Designing a minibinder against serine–glyoxylate aminotransferase

The site on this bacterial serine–glyoxylate aminotransferase poses a problem of mixed chemistry. Aromatic and aliphatic side chains lie among charged ones, across helices, strands and loops. Covering nonpolar surface is generally favorable, but any polar group buried along with it gives up water and needs a new partner.

The target sequence is: MIFEEGLENVFNRHHRIAEGVRKAILEGWELKLCAKDPYWYSDTVSAIVVPEDKDAKEVLATAFKKYHLSLGAGLTEVAGKVFRIGHLGDLNELQASAFINGAEMAMIDSGINVKPGSGVAAASEYWRKALENDAKVQNISNKEVA

The starting binder, 91 residues long, is: SPLPLVKVKSLDEAKKVVNEYVDKNENFIFQIEEPFKSQEAAEKMVEDIAELMHKIRKERGLEFPYQTIILPDKDGNFRVYARVLPNAHHH

In silico complex, binder last:
């Protein structure tokens, strides 16, 4: 049962990171998620809908070739319309900020009209406040329950 | 109480277990028993789980939430977990 109690905290941390990534997408870049409402959100990956006249495959190619950033292709029926940012594993907010900025640069180079710096601005403000609250709670952590 | 952790060997097994917990209206976590040798392989499994969950929700007429995570293990492999919440309204 130790893993189950620790696993709940891992799920919660991934959710916090994912919420910040979604803030970058929805509020910073003012783009849409493939998942149309929070019920369908994934805490492991965010699928971003590019504008109809733009090509998500170009974003992927640019991120890889120019910035050495590997982004995910869209799911089967939405290939070319969607690209994915993964926020999985032992990832923290600083590492997620790097992926946000890399994806942003690749989108701008691919002709997608997002305000430079806007992704990280939205995500980091959310995380700054969320981590303040987590620091206050961590002293009563799951290790006391286990 | 901690959520039950169920290990599954395949997506077919995952579907069976998810339907069992949906029938019981109980929350749980499942783990894909086999670790993945790359992050890309684990991400593919997460996509497959998303498709499975969409199918189950559609077949059952339910809209229960779920989350997936990928965790590295000590051997440098990747482990896939899903937290499935058929009873989200009673948390």
């Amino acid at each position: 049962m130790i893993f189950e109690e620790g696993l709940e905290n891992v799920f919660n941390r991934h959710h916090r990171i994912a919420e910040g990534v979604r803030k970058a997408i929805l509020e910073g870049w003012e783009l849409k998620l493939c998942a149309k409402d929070p019920y369908w959100y994934s805490d492991t990956v965010s699928a971003i809908v590019v504008p109809e006249d733009k090509d998500a495959k170009e974003v992927l190619a640019t991120a890889f070739k120019k910035y050495h950033l590997s982004l995910g292709a869209g799911l089967t029926e939405v290939a070319g319309k969607v690209f994915r940012i993964g926020h999985l594993g032992d990832l923290n907010e600083l590492q997620a900020s790097a992926f946000i900025n890399g994806a942003e640069m690749a989108m701008i180079d691919s002709g997608i009209n997002v305000k430079p710096g806007s992704g990280v601005a939205a995500a980091s403000e959310y995380w700054r406040k969320a981590l303040e609250n987590d620091a206050k709670v961590q002293n009563i952590s799951n290790k006391e329950v286990a | 109480s901690p959520l039950p952790l169920v290990k599954v060997k395949s997506l077919d097994e995952a579907k069976k277990v998810v339907n069992e917990y949906v029938d019981k209206n109980e929350n749980f976590i499942f783990q894909i028993e086999e670790p993945f040798k790359s992050q890309e392989a684990a991400e593919k499994m997460v996509e497959d789980i998303a498709e499975l969950m969409h199918k189950i929700r559609k077949e059952r007429g339910l809209e229960f939430p779920y989350q997936t995570i990928i965790l590295p293990d000590k051997d440098g492999n990747f482990r896939v977990y899903a937290r499935v919440l058929p009873n989200a309204h009673h948390h």

All structures and outcomes here come from computational prediction, and none has been tested experimentally.

At the start, the binder's sheet brings I29, Q67, I69, Y81 and R83 against target F11, and R83 also forms a salt bridge with target E8. The binder's second helix reaches target Y39, W40, R84 and L88. Each variant is compared with the parent, the best design so far, and is discarded unless it improves on it.

With I69E/I70V, the modelled interface deteriorates. In the binder's third strand, E69 still lies against target F11 and H14 and adds a hydrogen bond to H14, but a carboxylate is probably costly to bury there. The shorter V70 leaves target T44 and only grazes L88. Binder E43 also loses its salt bridge to target R84.

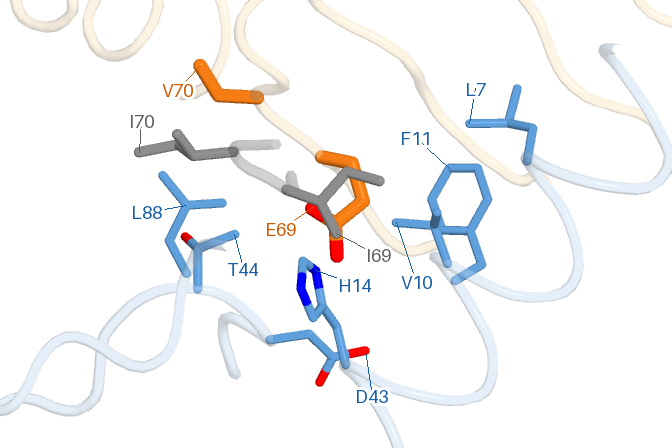
I69E/I70V near target F11, H14, T44 and L88, with old side chains gray, new ones orange and target residues blue. In every panel, a dashed line is a polar contact in that particular model; the description keeps to bonds found in a majority of the models.

H54A/T68A leaves the modelled interface about level. Binder H54, on the second helix, gives up its contact with target W40, while strand position 68 is marginal as either threonine or alanine. Binder Q67 gains hydrogen bonds to target D43 and the F11 backbone, which may offset the loss.

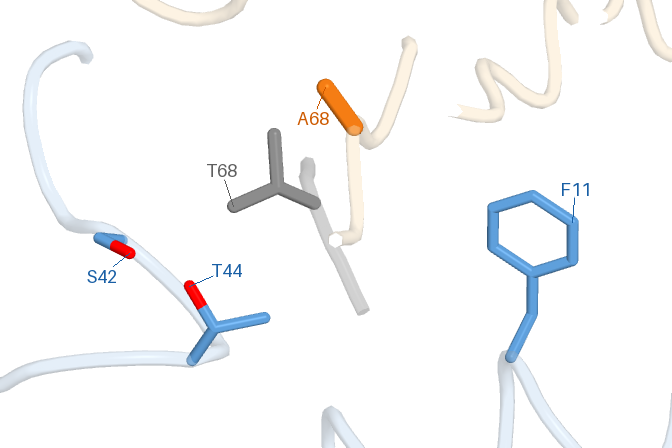
T68A beside target F11, S42 and T44.

E63L/Y81H makes no appreciable difference either. Leucine in the binder's loop reaches target Y39, where glutamate had no steady contact. In the fourth strand, H81 covers target L7 and F11 as tyrosine did, suggesting that a smaller ring can serve, though opposing effects could be cancelling.

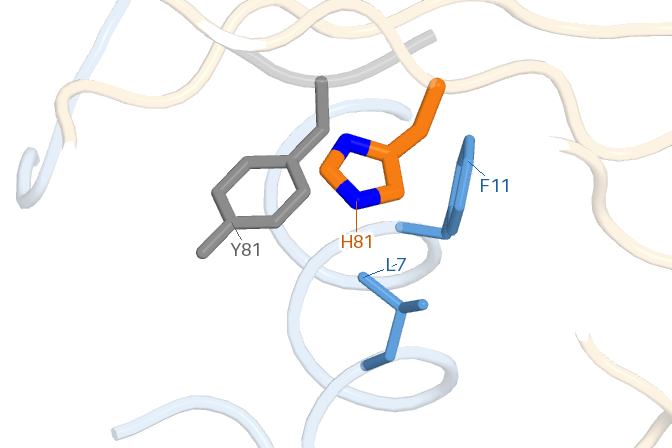
Y81H beside target L7 and F11.

A50K/E51I improves the modelled interface and becomes the parent. Neither position, both on the second helix, previously held a steady contact. Now K50 lies along target W40 and hydrogen bonds with Y39 and the Y41 backbone, while I51 also rests on W40. Lysine plausibly suits this spot because its methylene groups can cover a ring while its amine reaches a polar partner. Binder Y66 gains a hydrogen bond to target Y39, and binder Q67 bonds to target D43 and the F11 backbone. The credit belongs to the pair.

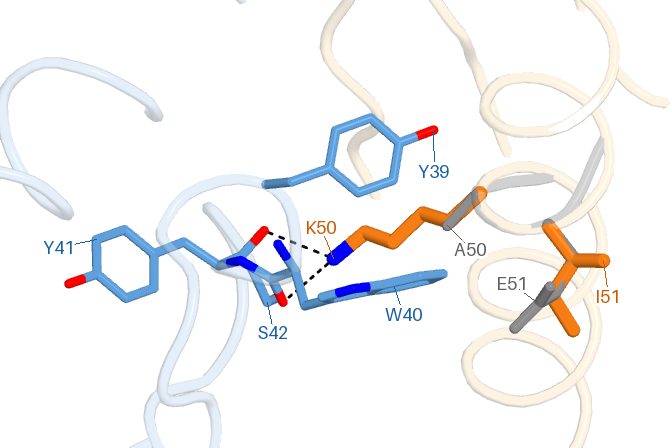
A50K/E51I with target Y39, W40, Y41 and S42, the old binder laid onto the new pose.

Under M53L/E63K, the modelled interface deteriorates. Helix residue M53 only brushes target Y39, leucine has no lasting contact, and loop position 63 has none before or after. The effect seems indirect: binder Q67 loses its hydrogen bonds, and that of binder Y66 moves to the backbone of target Y39.

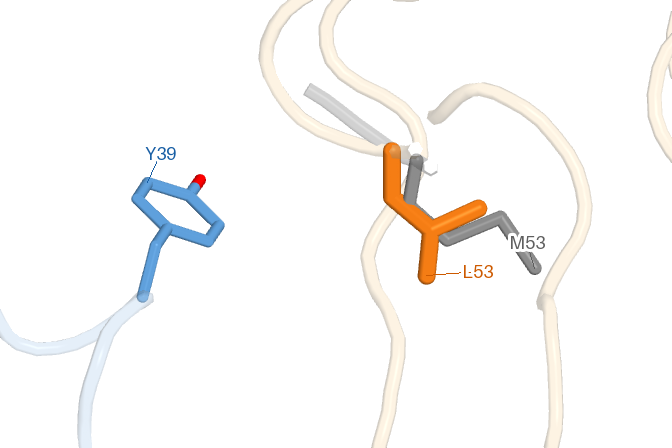
M53L near target Y39.

M53L/Q67H also brings a deterioration. L53 again sits clear of the target. In the third strand, H67 touches target F11 and H15 but lacks glutamine's hydrogen bonds to D43 and the F11 backbone, perhaps because a rigid ring cannot place its polar atoms as a flexible amide does. Binder Y66 loses its bond to target Y39 too.

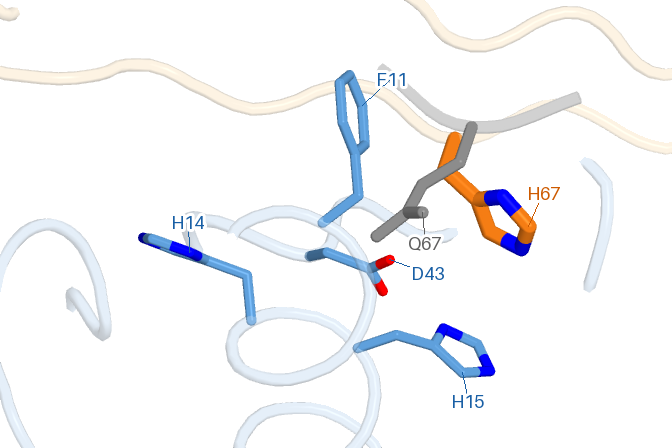
Q67H among target F11, H14, H15 and D43.

I29T/R83E causes a sharp deterioration, and no reliable pose is predicted. In the parent's sheet, I29 covers target L7 and F11, while R83 lies on F11, pairs with E8 and hydrogen bonds to N12. Threonine offers less nonpolar surface, and glutamate would face the like charge of target E8. Either could be responsible.

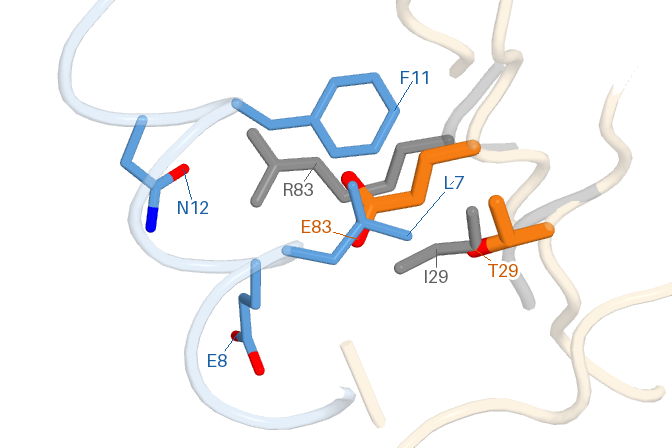
I29T/R83E with target L7, E8, F11 and N12.

The modelled interface deteriorates greatly with R57F/I70Q. Helix residue R57 rests on target Y39, whereas F57 finds no steady partner, so an added ring does not guarantee stacking. Q70 keeps the contact with target T44 but makes it more polar. Binder Q39 leaves target L88, and the Y66 hydrogen bond again shifts to the target's backbone.

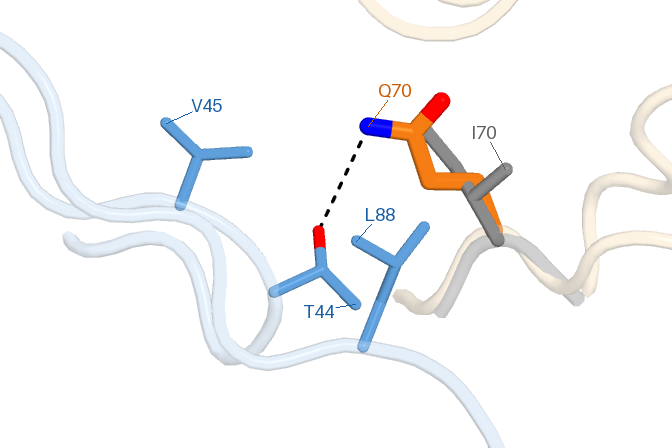
I70Q near target T44, V45 and L88.

For Y66F/Q67V the deterioration is severe, leaving no trustworthy pose. Both substitutions strip polar groups from the third strand: phenylalanine lacks the hydroxyl available to target Y39, and valine cannot replace the amide's bonds to target D43 and the F11 backbone. These bonds may help fix the strand's position.

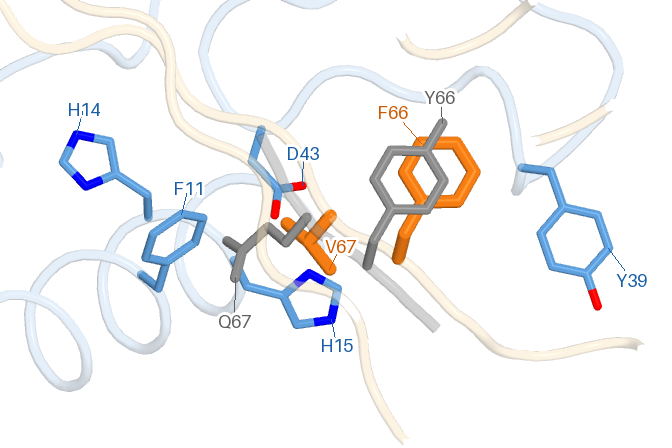
Y66F/Q67V with target F11, H14, H15, Y39 and D43.

K50R/K74A makes the modelled interface deteriorate. Arginine keeps the charge and the contact with target W40, but bonds to S42 in place of Y39 and Y41. Binder I51 comes off target W40 and binder Y66 off target Y39, suggesting that side-chain shape matters here as well as charge. A74 also drops a loop contact with target M1.

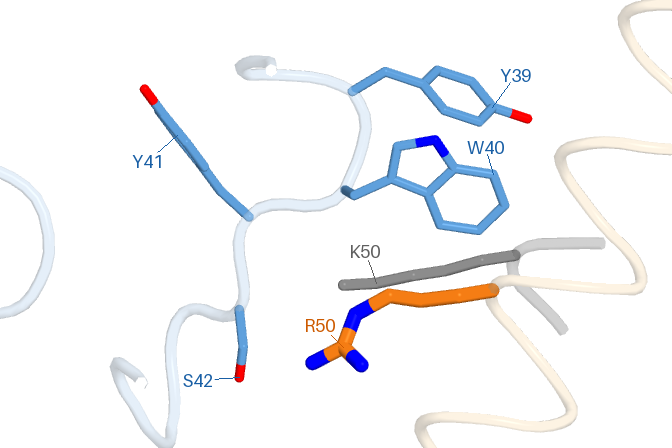
K50R beside target Y39, W40, Y41 and S42.

With K24R/L71Y, the modelled interface improves, and this variant is the new parent. In the third strand, leucine touches target F3 and V10; tyrosine gives up F3, keeps V10 and extends to H14 and G89. A broad ring with a polar tip seems well suited to bridging the target's helix and loop. Binder F78 also gains target L88, and binder E43 gains V45. Position 24, on the first helix, has no steady contact either way, so L71Y is the likelier cause, although it is not tested alone.

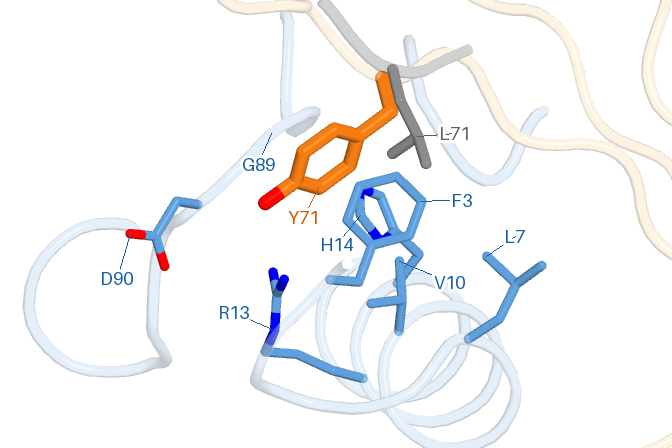
L71Y with target F3, V10, H14 and G89.

R83F/H91Y produces a large deterioration. Binder F83 still touches target E8 and F11, but the salt bridge to E8 and the hydrogen bond to N12 are gone. Y91, at the binder's tail, newly contacts target E8. The likely problem is that this carboxylate now has rings around it and has lost its countercharge.

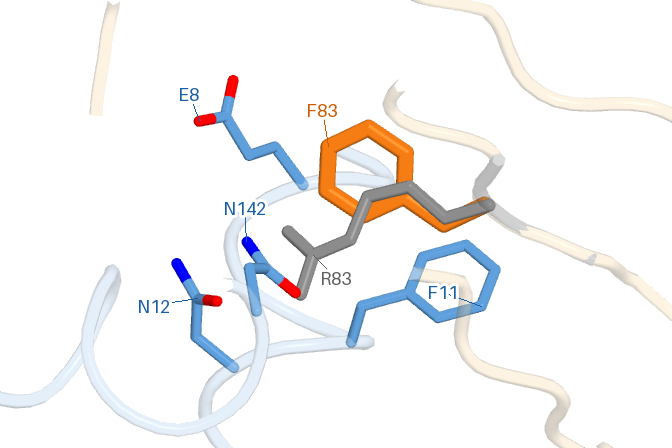
R83F beside target E8, F11 and N12.

I69W/R83K deteriorates the modelled interface so far that no dependable pose emerges. Tryptophan may be too bulky for the space isoleucine fills against target F11 and H14. Lysine preserves the charge at binder position 83, but may be unable to span target E8 and N12 as arginine does. The effects cannot be separated.

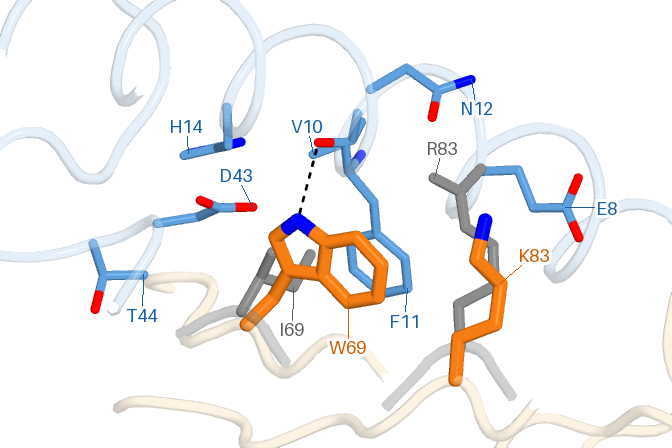
I69W/R83K with target E8, F11, N12 and H14.

With E63K/N87H, the modelled interface deteriorates. Both are binder loop positions without steady target contacts before or after, so the contacts offer no explanation.

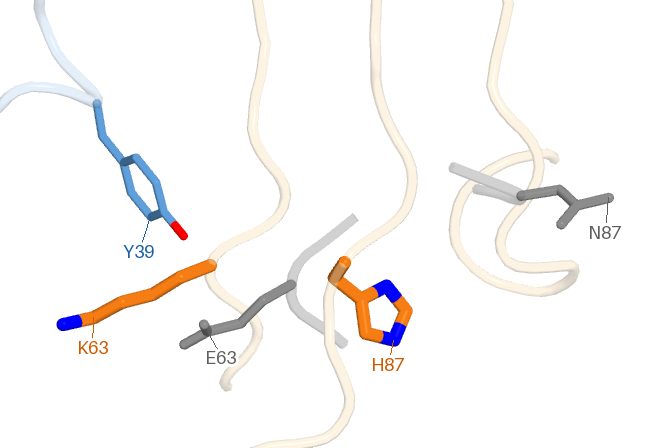
E63K/N87H with target Y39.

E63K/Q67H likewise brings a deterioration. K63 stays away from the target, and H67 retains contact with target F11 while again losing the bonds to its backbone and to D43. Nearby contacts rearrange: binder K50 switches its bonding to the backbone of target W40, and binder H54 replaces I51 against that ring.

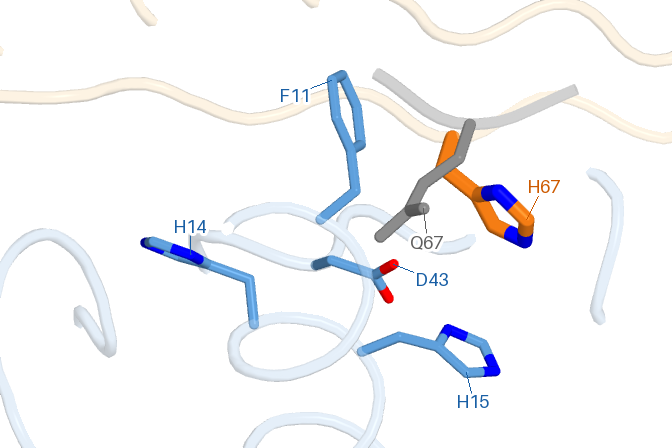
Q67H with target F11, H14, H15 and D43.

The modelled interface deteriorates steeply under I69N/K74V, with no credible pose. Loop residue K74 has no steady contact in this parent, so suspicion falls on I69N, which puts a small polar amide where isoleucine covers target F11 and H14.

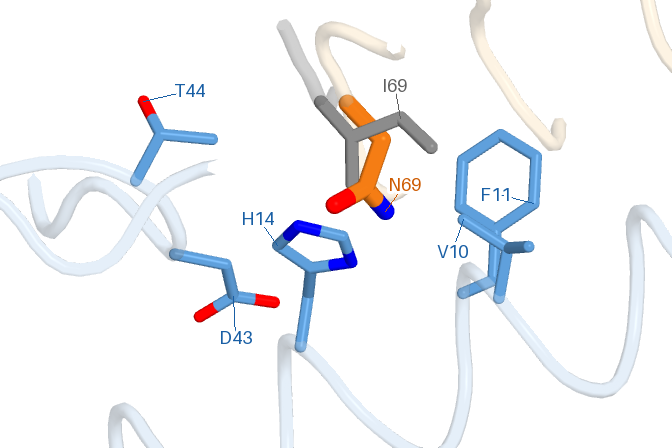
I69N near target V10, F11 and H14.

K58E/E63K deteriorates the modelled interface as well. Neither the helix position nor the loop position holds a target contact before or after, yet binder K50 and Y66 lose their original hydrogen bonds to target Y39 and find backbone partners instead. Every variant carrying E63K has fared worse, though always with another substitution.

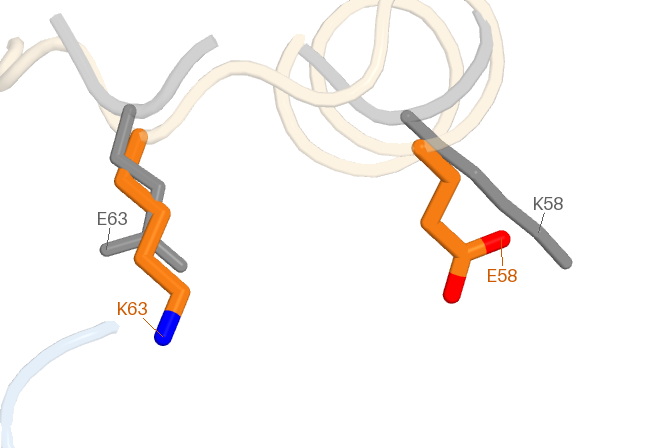
K58E/E63K, with no target residue close enough to draw.

K50A/Y66F leads to a large deterioration and a shifted pose. Binder A50 touches target P38 and Y39 but loses W40 and the hydrogen bonds made by lysine. Binder F66 moves from target Y39 to S42, and binder H54 also leaves Y39. Removing the amine and the hydroxyl together probably loosens the binder's hold on this stretch of the target.

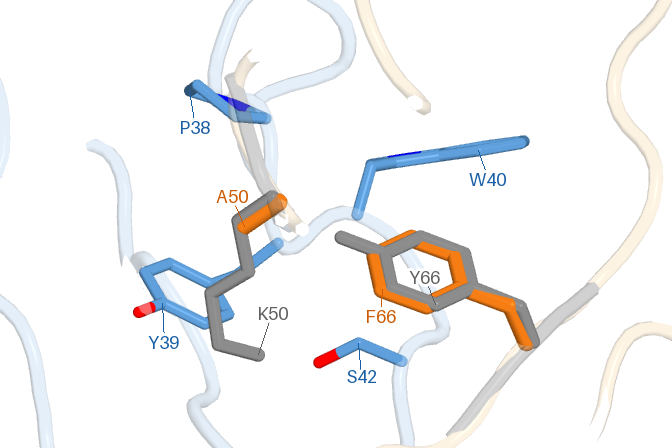
K50A/Y66F with target P38, Y39, W40 and S42, the old binder laid onto the new pose.

The best design overall carries K24R/A50K/E51I/L71Y. Its modelled interface is greatly improved over the start and is predicted with confidence.

Its sequence is: SPLPLVKVKSLDEAKKVVNEYVDRNENFIFQIEEPFKSQEAAEKMVEDIKILMHKIRKERGLEFPYQTIIYPDKDGNFRVYARVLPNAHHH

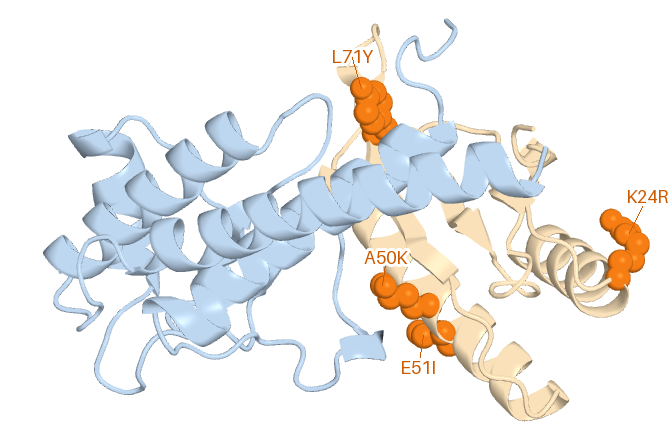
The final complex, with the target pale blue, the binder pale orange and side chains that differ from the start as orange spheres.

The predictions favor a binder that covers the target's nonpolar surface and supplies partners for the polar groups beside it. Since substitutions come in pairs, each single-position preference is an inference. Around target L7, F11 and H14, the favored arrangement has isoleucines at binder positions 29 and 69 and a ring at 81. Next to them, binder R83 serves target E8 and N12, and binder Q67 serves target D43 and the F11 backbone. Isoleucine at binder 70 suits target T44, and tyrosine at 71 spans target V10, H14 and G89.

At target Y39, W40 and Y41, the predictions favor lysine at binder 50, a nonpolar side chain at 51, arginine at 57 and tyrosine at 66 with its hydroxyl intact. They weigh against polar or oversized side chains at binder 69, lysine at 63, and the loss of hydrogen-bonding groups at 50, 66, 67 and 83. Even arginine and lysine should not be assumed interchangeable against this target.